The target is an RmlC-like cupin from Pleosporales.

Target sequence: MARPIVLSARAIQNMPEESFPSTTPGGNVTWRTLLSSPSTPSTALTTGLARCAAQGGQLKCHRHSHPEIYYIVSGQGVVSIKGVERAVGKGDVVFIPGDAVHGVRNDDEGEELVWLYVFAADGFGEVVYQFCGEGAGKARL

Starting binder: GRPSERNLEPEIKARDKLIEEAEKLLKEAGDEERWKAFEEAKKESDEKGKSSYGYRNYFANIIRELR

In silico complex, binder last:
């Protein structure tokens, strides 16, 4: 059953950071999962706070079926969607349609890029990332 | 109170199930390079947190690719 939730900034800062395995082509992005069933009593929306470090921090090219929104909390960088790159910065909103190939990179010299992401999904476990190149050689029939 | 409202046990069970299925498929495939990467990812997940979504996504992708 869903319940109202407020996460303080201090509570968020104490959450462990998450990453993709070192053996995967996901890049060195990190994030904190803020709201996601079943780990929180929430529904319909999954959200977290992601960051790319300065000097080439990256969420590499990928897609997933759920549409997604980013809100850029701080920093600046580049979002690629369907092969088109767009500069983004603090206060910008990004909409990524379902199944659109996209990625994020931070080429800034000193400032990290931080964004809130939101999926229209009950939990992050429902969102399956397909990284570019992972299935390229498996096409059959 | 101070207790977390996050219940991580279902997340860990979901991960374990994906590991079991991925392991079965990888043994059938015989791909030594993928096997080594899988073992490393499993070890990393055990050490860094069994509830992390990044590792669960990795195991799910093995299943999708090999099934």
């Amino acid at each position: 059953m869903a319940r109202p939730i407020v996460l303080s900034a201090r509570a968020i800062q104490n959450m462990p950071e998450e990453s993709f395995p070192s053996t995967t082509p996901g890049g060195n992005v990190t994030w904190r999962t803020l709201l996601s069933s079943p780990s929180t009593p929430s529904t319909a929306l999954t959200t977290g706070l992601a960051r790319c470090a300065a000097q080439g921090g990256q969420l590499k090219c990928h897609r997933h079926s759920h549409p997604e929104i980013y809100y850029i909390v701080s920093g600046q960088g580049v979002v690629s969607i369907k092969g088109v790159e767009r500069a983004v910065g603090k206060g910008d909103v990004v909409f990524i349609p379902g199944d659109a190939v996209h990625g994020v990179r931070n080429d800034d010299e000193g400032e990290e890029l931080v964004w809130l992401y939101v999926f229209a999904a009950d939990g992050f476990g429902e969102v399956v990332y397909q990284f570019c190149g992972e299935g390229a050689g498996k096409a059959r029939l | 109170g101070r207790p977390s409202e996050r219940n991580l046990e279902p997340e860990i069970k979901a991960r374990d199930k994906l590991i079991e299925e991925a392991e079965k498929l990888l043994k059938e495939a015989g791909d030594e390079e993928r096997w080594k990467a899988f073992e490393e990812a499993k070890k990393e997940s055990d050490e860094k947190g069994k509830s992390s979504y990044g590792y669960r996504n990795y195991f799910a992708n093995i299943i999708r690719e090999l099934r």

All structures and binding effects described here are computed predictions, not measurements.

## Step 1: S52N

One would expect the S52N variant to bind more tightly than the starting design. In a binder loop, S52 rests against target E18. Asparagine keeps that contact and adds a hydrogen bond to the backbone of target S19, probably because its amide reaches farther than the serine hydroxyl. Binder R6 also gains a contact with target M15. This variant becomes the reference, the best design so far and the base for further changes.

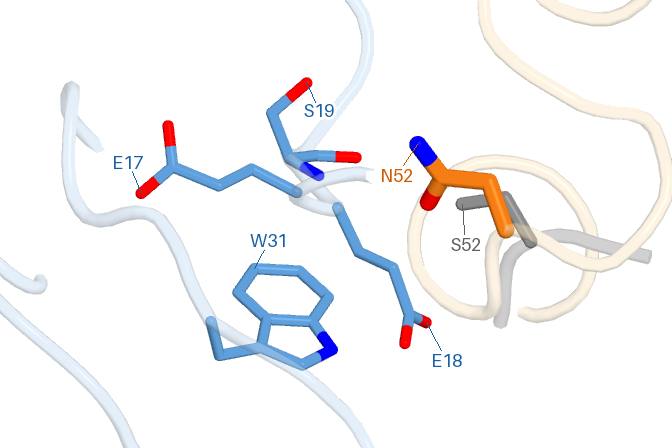
S52N beside target E17, E18, S19 and W31, with the old side chain in gray, the new one in orange and target residues in blue. In every panel, a dashed line is a polar contact in that particular model; some don't hold up in repeat predictions, and the text doesn't count them.

## Step 2: N52H

With N52H, the binder's hold on the target is predicted to loosen. Histidine still lies against target E18 but loses the bond to the S19 backbone, suggesting that the ring cannot place a polar atom where the amide does. Binder R6 and N7 also lose their contacts with target T40 and S39, respectively. N52 stays.

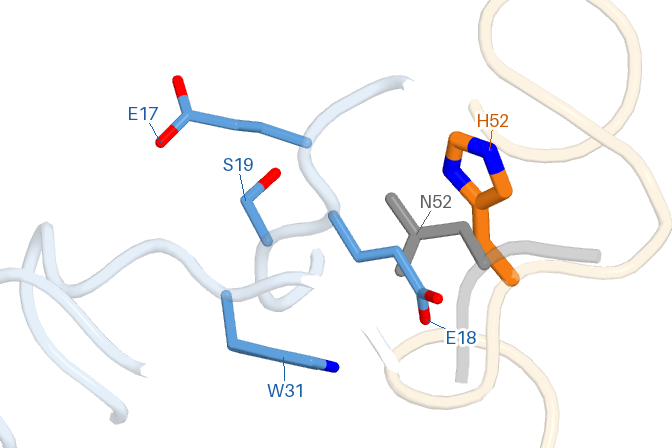
N52H with target E17, E18, S19 and W31.

## Step 3: E33K

E33K may leave the binder about as potent as the reference in predicted binding. In binder helix 2, E33 only grazes target K138, and the lysine makes no lasting contact. The position seems too peripheral for its charge to matter much, and the change is not kept.

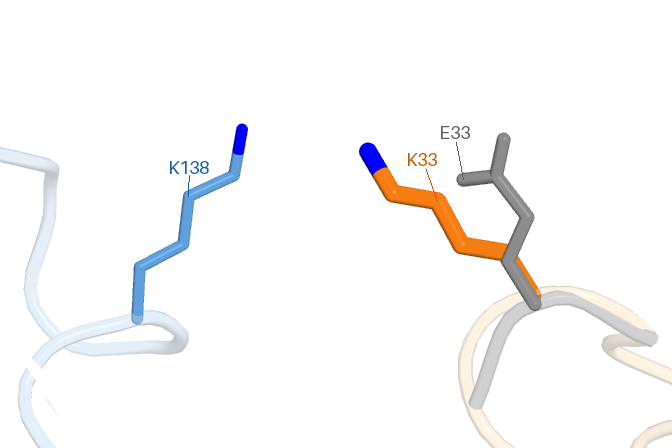
E33K near target K138.

## Step 4: K48V and Y55D

Under K48V and Y55D, the modelled interface becomes far weaker. In the reference, K48 in binder helix 2 brushes target S19, while Y55 in helix 3 lies against target P21. The variant cannot be placed reliably, so its contacts are unknown. Replacing an aromatic ring with a charge beside proline is a plausible cost, but the two changes cannot be separated. Both are dropped.

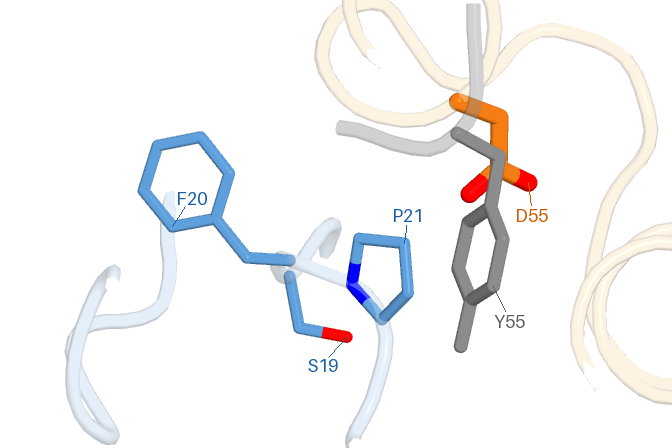
Y55D with target S19, F20 and P21, the variant overlaid on the earlier design's pose.

## Step 5: E44F

Computationally, the binder carrying E44F binds much less favorably than the reference. From binder helix 2, E44 hydrogen bonds to both the backbone and the side chain of target S22. Phenylalanine can make neither bond and brings bulk to a polar spot, which may be why no dependable binding arrangement emerges. E44 stays.

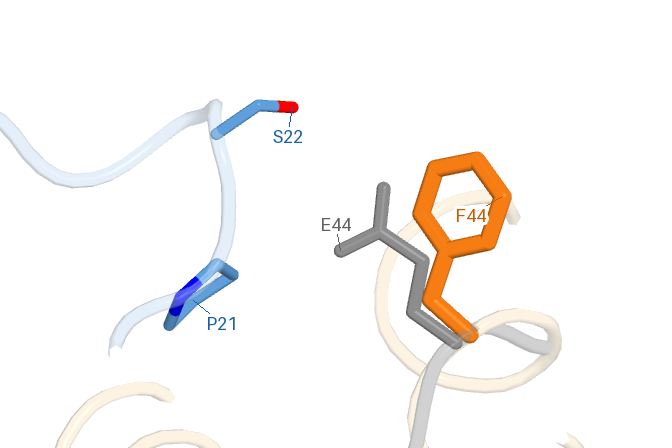
E44F beside target P21 and S22.

## Step 6: G1D

What G1D does, basically, is leave predicted binding as it was. Neither glycine nor aspartate at the binder's N-terminus stays in contact with the target, so the added charge apparently has nothing to act on. The reference keeps G1.

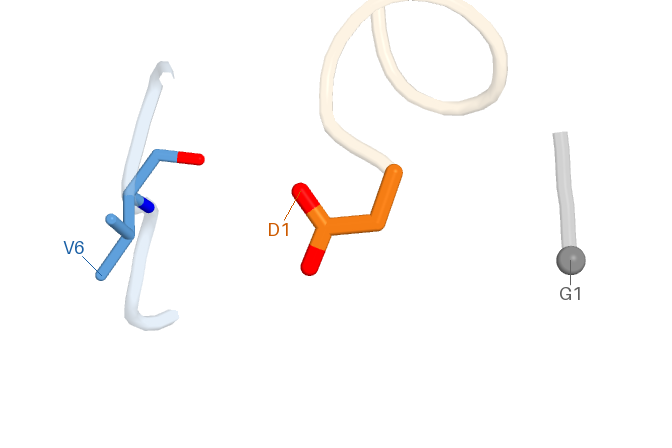
G1D with target V6, the old binder overlaid on the new pose.

## Step 7: N61E

One would expect the N61E variant to bind more weakly than the reference. N61 in binder helix 3 hydrogen bonds to the backbone of target Y129, whereas glutamate touches target A139 instead. Unlike an amide, a carboxylate cannot donate a hydrogen bond, which may explain the loss.

The whole binder also shifts. Its E5 and R6 gain contacts with target S8, A11 and S39, but its N57 no longer lies against target Y129, and its N7 loses a backbone bond to target S39. The change is dropped.

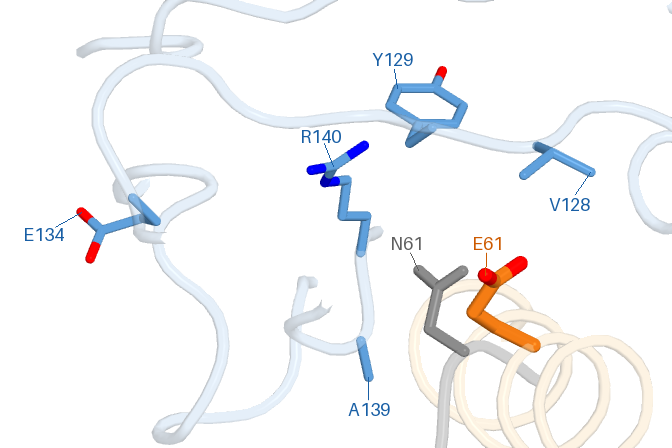
N61E among target V128, Y129, E134, A139 and R140.

## Step 8: L8Y

Provided L8Y is present, the binder's hold is predicted to tighten. L8, in the binder's opening loop, only skims target S39. Tyrosine settles against target P16, and aromatic rings generally pair well with proline.

Other contacts rearrange and may contribute. Binder R6 trades target M15 and T40 for contact with S39 and a hydrogen bond to the L34 backbone. Binder Y53 gains a bond to the target S37 backbone, while binder N7 loses its bond to S39. L8Y joins S52N in the reference.

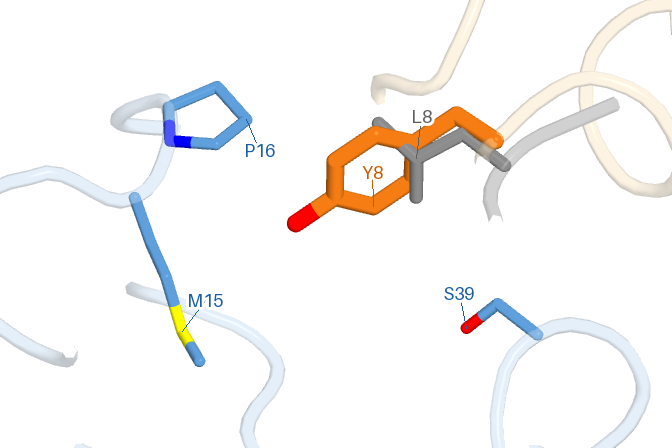
L8Y with target M15, P16 and S39.

## Step 9: K13E

K13E may render the binder neither more nor less potent in modelled binding. This position in binder helix 1 has no persistent target partner as either lysine or glutamate, which probably explains why reversing its charge is tolerated. K13 is retained.

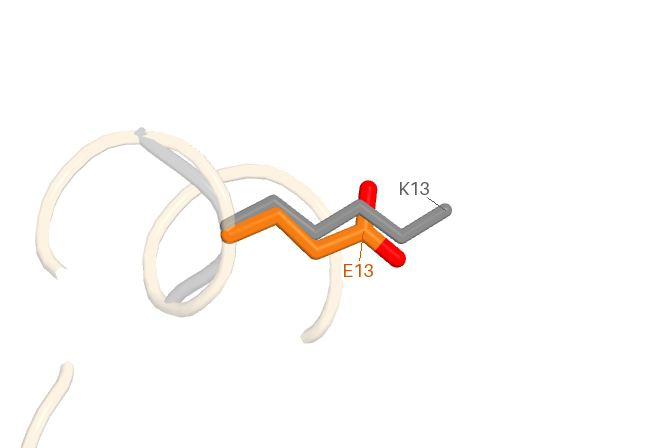
K13E, with no target residue near enough to draw.

## Step 10: N57M

Under N57M, the interface is expected to stay about as strong. N57 in binder helix 3 lies against target Y129 and hydrogen bonds to its backbone. Methionine gives up the bond but touches both target F20 and Y129, so added nonpolar contact may offset the polar loss.

Binder Y53 meanwhile exchanges its contacts with target T33 and S36 for a bond to the F124 backbone, and binder R6 leaves target S39. The reference keeps N57.

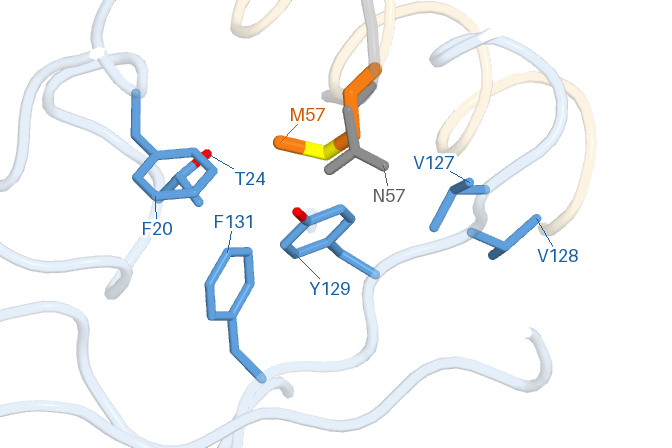
N57M among target F20, T24, V127, V128, Y129 and F131.

## Step 11: R15T

Computationally, the binder carrying R15T binds more favorably than the reference. Neither residue at this site in binder helix 1 consistently touches the target, so direct contacts do not explain the gain. A hydrogen bond appears between binder K48 and target S19, which could reflect an indirect effect. R15T is carried forward.

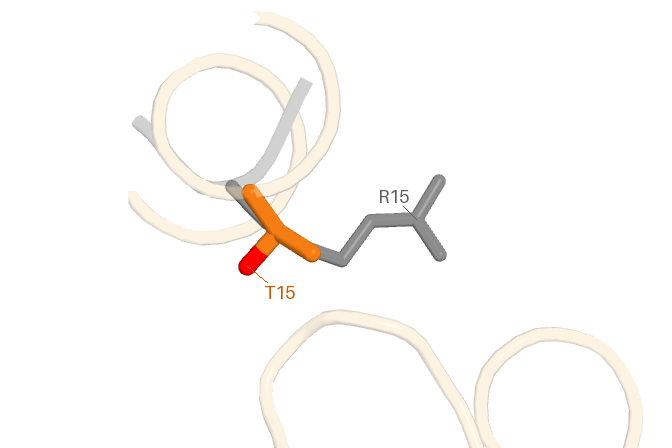
R15T, with no target residue within drawing range.

## Step 12: E11R and D31N

What E11R and D31N do together is sharply reduce predicted binding. E11 in binder helix 1 fits against target P38 and S39 and hydrogen bonds to the backbone and side chain of S39. Arginine keeps a side-chain bond and forms a salt bridge with target E18, but loses the close fit and the backbone bond. Binder R6 and K48 also lose contact with target S39 and S19, respectively.

In a binder loop, D31N removes only a glancing contact with target K138. That makes E11R the likelier cause, although this step does not isolate it. Neither change is kept.

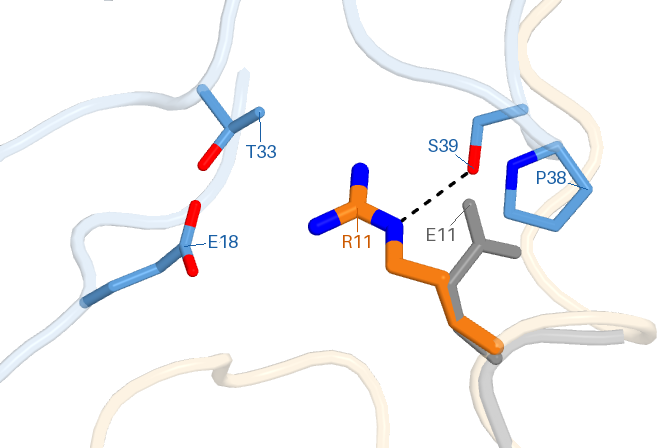
E11R with target E18, T33, P38 and S39.

## Step 13: I63V and E65W

One would expect the variant with I63V and E65W to bind more tightly than the reference. Both sit in binder helix 3, where neither original residue has a regular target partner in the reference. V63 still has none, but W65 lies against target E134 and G135. The broad indole ring plausibly adds contact surface while removing a negative charge from the vicinity of E134, though a contribution from V63 cannot be excluded. Both changes enter the reference.

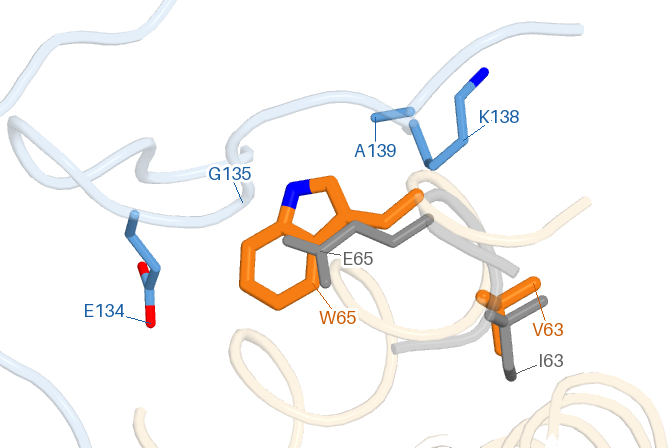
E65W and I63V with target E134, G135, K138 and A139.

## Step 14: R64L

With R64L present, the binder's modelled hold loosens. R64 in binder helix 3 makes only light contact with target V128 and Q130, and leucine just reaches Q130. That small difference hardly explains the result. The cost may be indirect, since binder K48 loses its bond to target S19 and binder W65 loses contact with target G135. R64 stays.

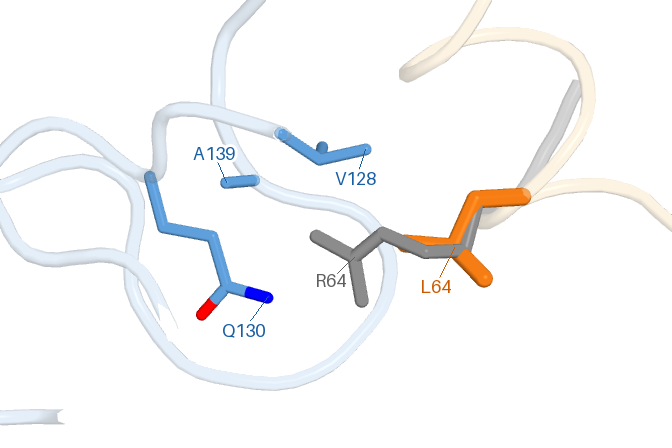
R64L near target V128, Q130 and A139.

## Step 15: R64E and W65R

R64E and W65R may render the binder less potent than the reference in predicted binding. In binder helix 3, E64 only brushes target V128. R65 hydrogen bonds to the backbone of target G135 but lacks the tryptophan's packing against E134 and G135. Binder R6 also gains contact with target T40. Losing the ring, reversing the charge at position 64, or both could be responsible, and the pair is dropped.

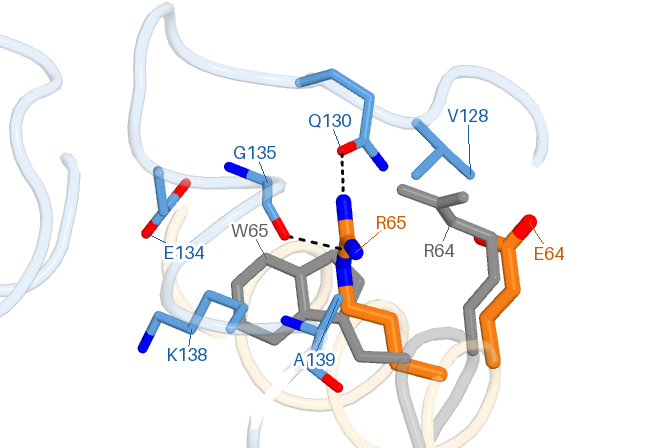
W65R and R64E with target V128, Q130, E134, G135, K138 and A139.

## Step 16: R6K

Under R6K, the computed interface becomes weaker. R6, in the binder's opening loop, hydrogen bonds to the backbones of target T33 and L34 and rests against S39. Lysine retains all of this and adds target T40, while binder Y8 gains contact with S39. The contacts therefore do not account for the loss, although arginine's flat guanidinium group may suit these backbone partners better. R6 is kept.

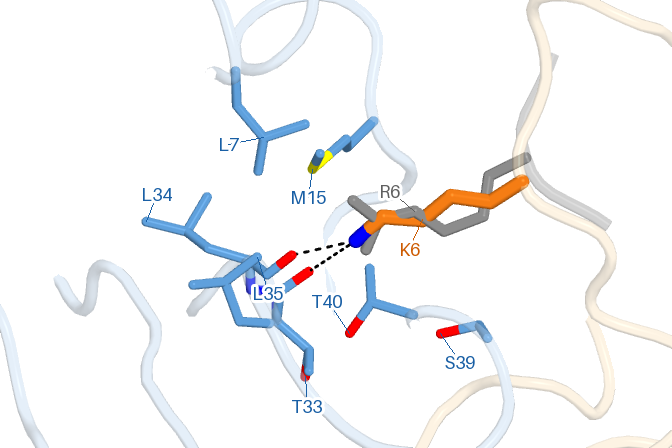
R6K among target L7, M15, T33, L34, L35, S39 and T40.

## Step 17: A37S and Y53E

Computationally, the binder carrying A37S and Y53E binds far less favorably than the reference. A37 in binder helix 2 touches target T23. Y53 in binder helix 3 nestles among target W31, F124 and Y129, hydrogen bonds to the V127 backbone, and bonds to E18 through its own backbone.

The variant has no trustworthy placement on the target. A carboxylate in that aromatic cluster is the more obvious liability, but A37S is not tested alone. Both changes are discarded.

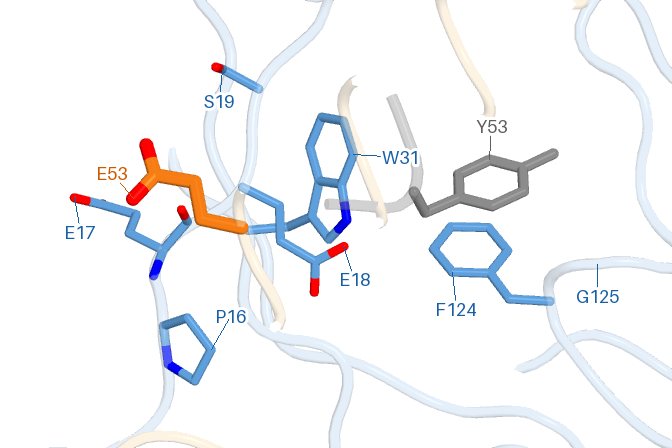
Y53E with target residues including E18, W31, F124 and G125, the variant overlaid on the earlier design's pose.

## Step 18: E11K

What E11K does, basically, is greatly reduce predicted binding. The lysine in binder helix 1 forms a salt bridge with target E18 but gives up all of the glutamate's contacts with P38 and S39. Binder R6 loses target S39 and gains M15, and binder Y8 comes away from target P16. As with arginine in step 12, a new salt bridge seems a poor substitute for the fit at P38 and S39. E11 stays.

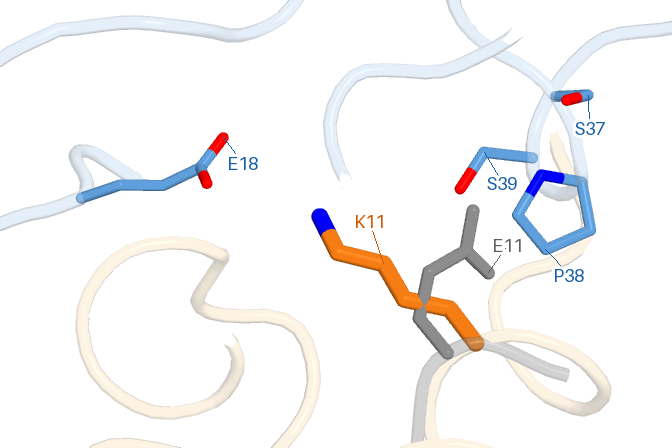
E11K beside target E18, S37, P38 and S39.

## The final design and what the target wants

The best design is the step 13 variant, which carries S52N, L8Y, R15T, I63V and E65W. It is predicted to bind far better than the start, and its interface is modelled with confidence.

Final binder: GRPSERNYEPEIKATDKLIEEAEKLLKEAGDEERWKAFEEAKKESDEKGKSNYGYRNYFANIVRWLR

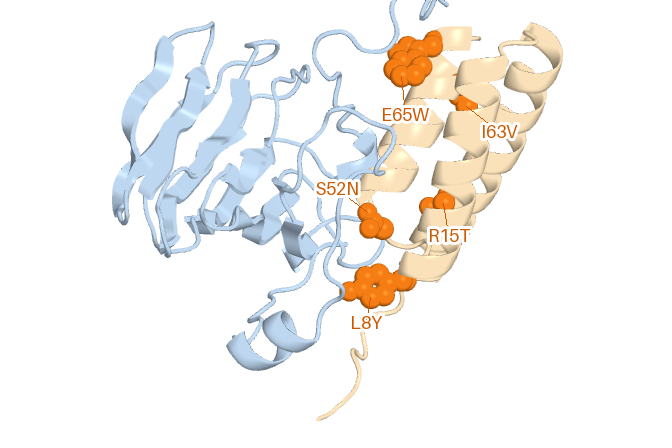
The whole final complex, with the target in pale blue, the binder in pale orange and the side chains that differ from the start as orange spheres.

The predictions favor polar side chains that hydrogen bond to the target's backbone: binder E11 at target S39, E44 at S22, N52 at S19, N61 at Y129, and R6 at T33 and L34. Reach and geometry appear to matter, since even histidine at position 52 or lysine at position 6 falls short. Binder position 57 is more forgiving and accepts methionine.

They also favor aromatic rings, with binder Y8 on target P16, Y55 against F20 and P21, Y53 among W31, F124 and Y129, and W65 over E134 and G135. Only Y8 is tested alone, so support for the others rests on paired changes. Binder T15 and R64 are preferred for reasons that direct contacts leave unclear, while positions 1, 13 and 33 tolerate the charge changes tried.

On the binder, the predictions argue against a positive charge at position 11, a bulky nonpolar ring at 44, an acid at 61 and, less certainly, acids at 53 and 55. A new salt bridge is not expected to help here if it costs an established set of hydrogen bonds and close packing.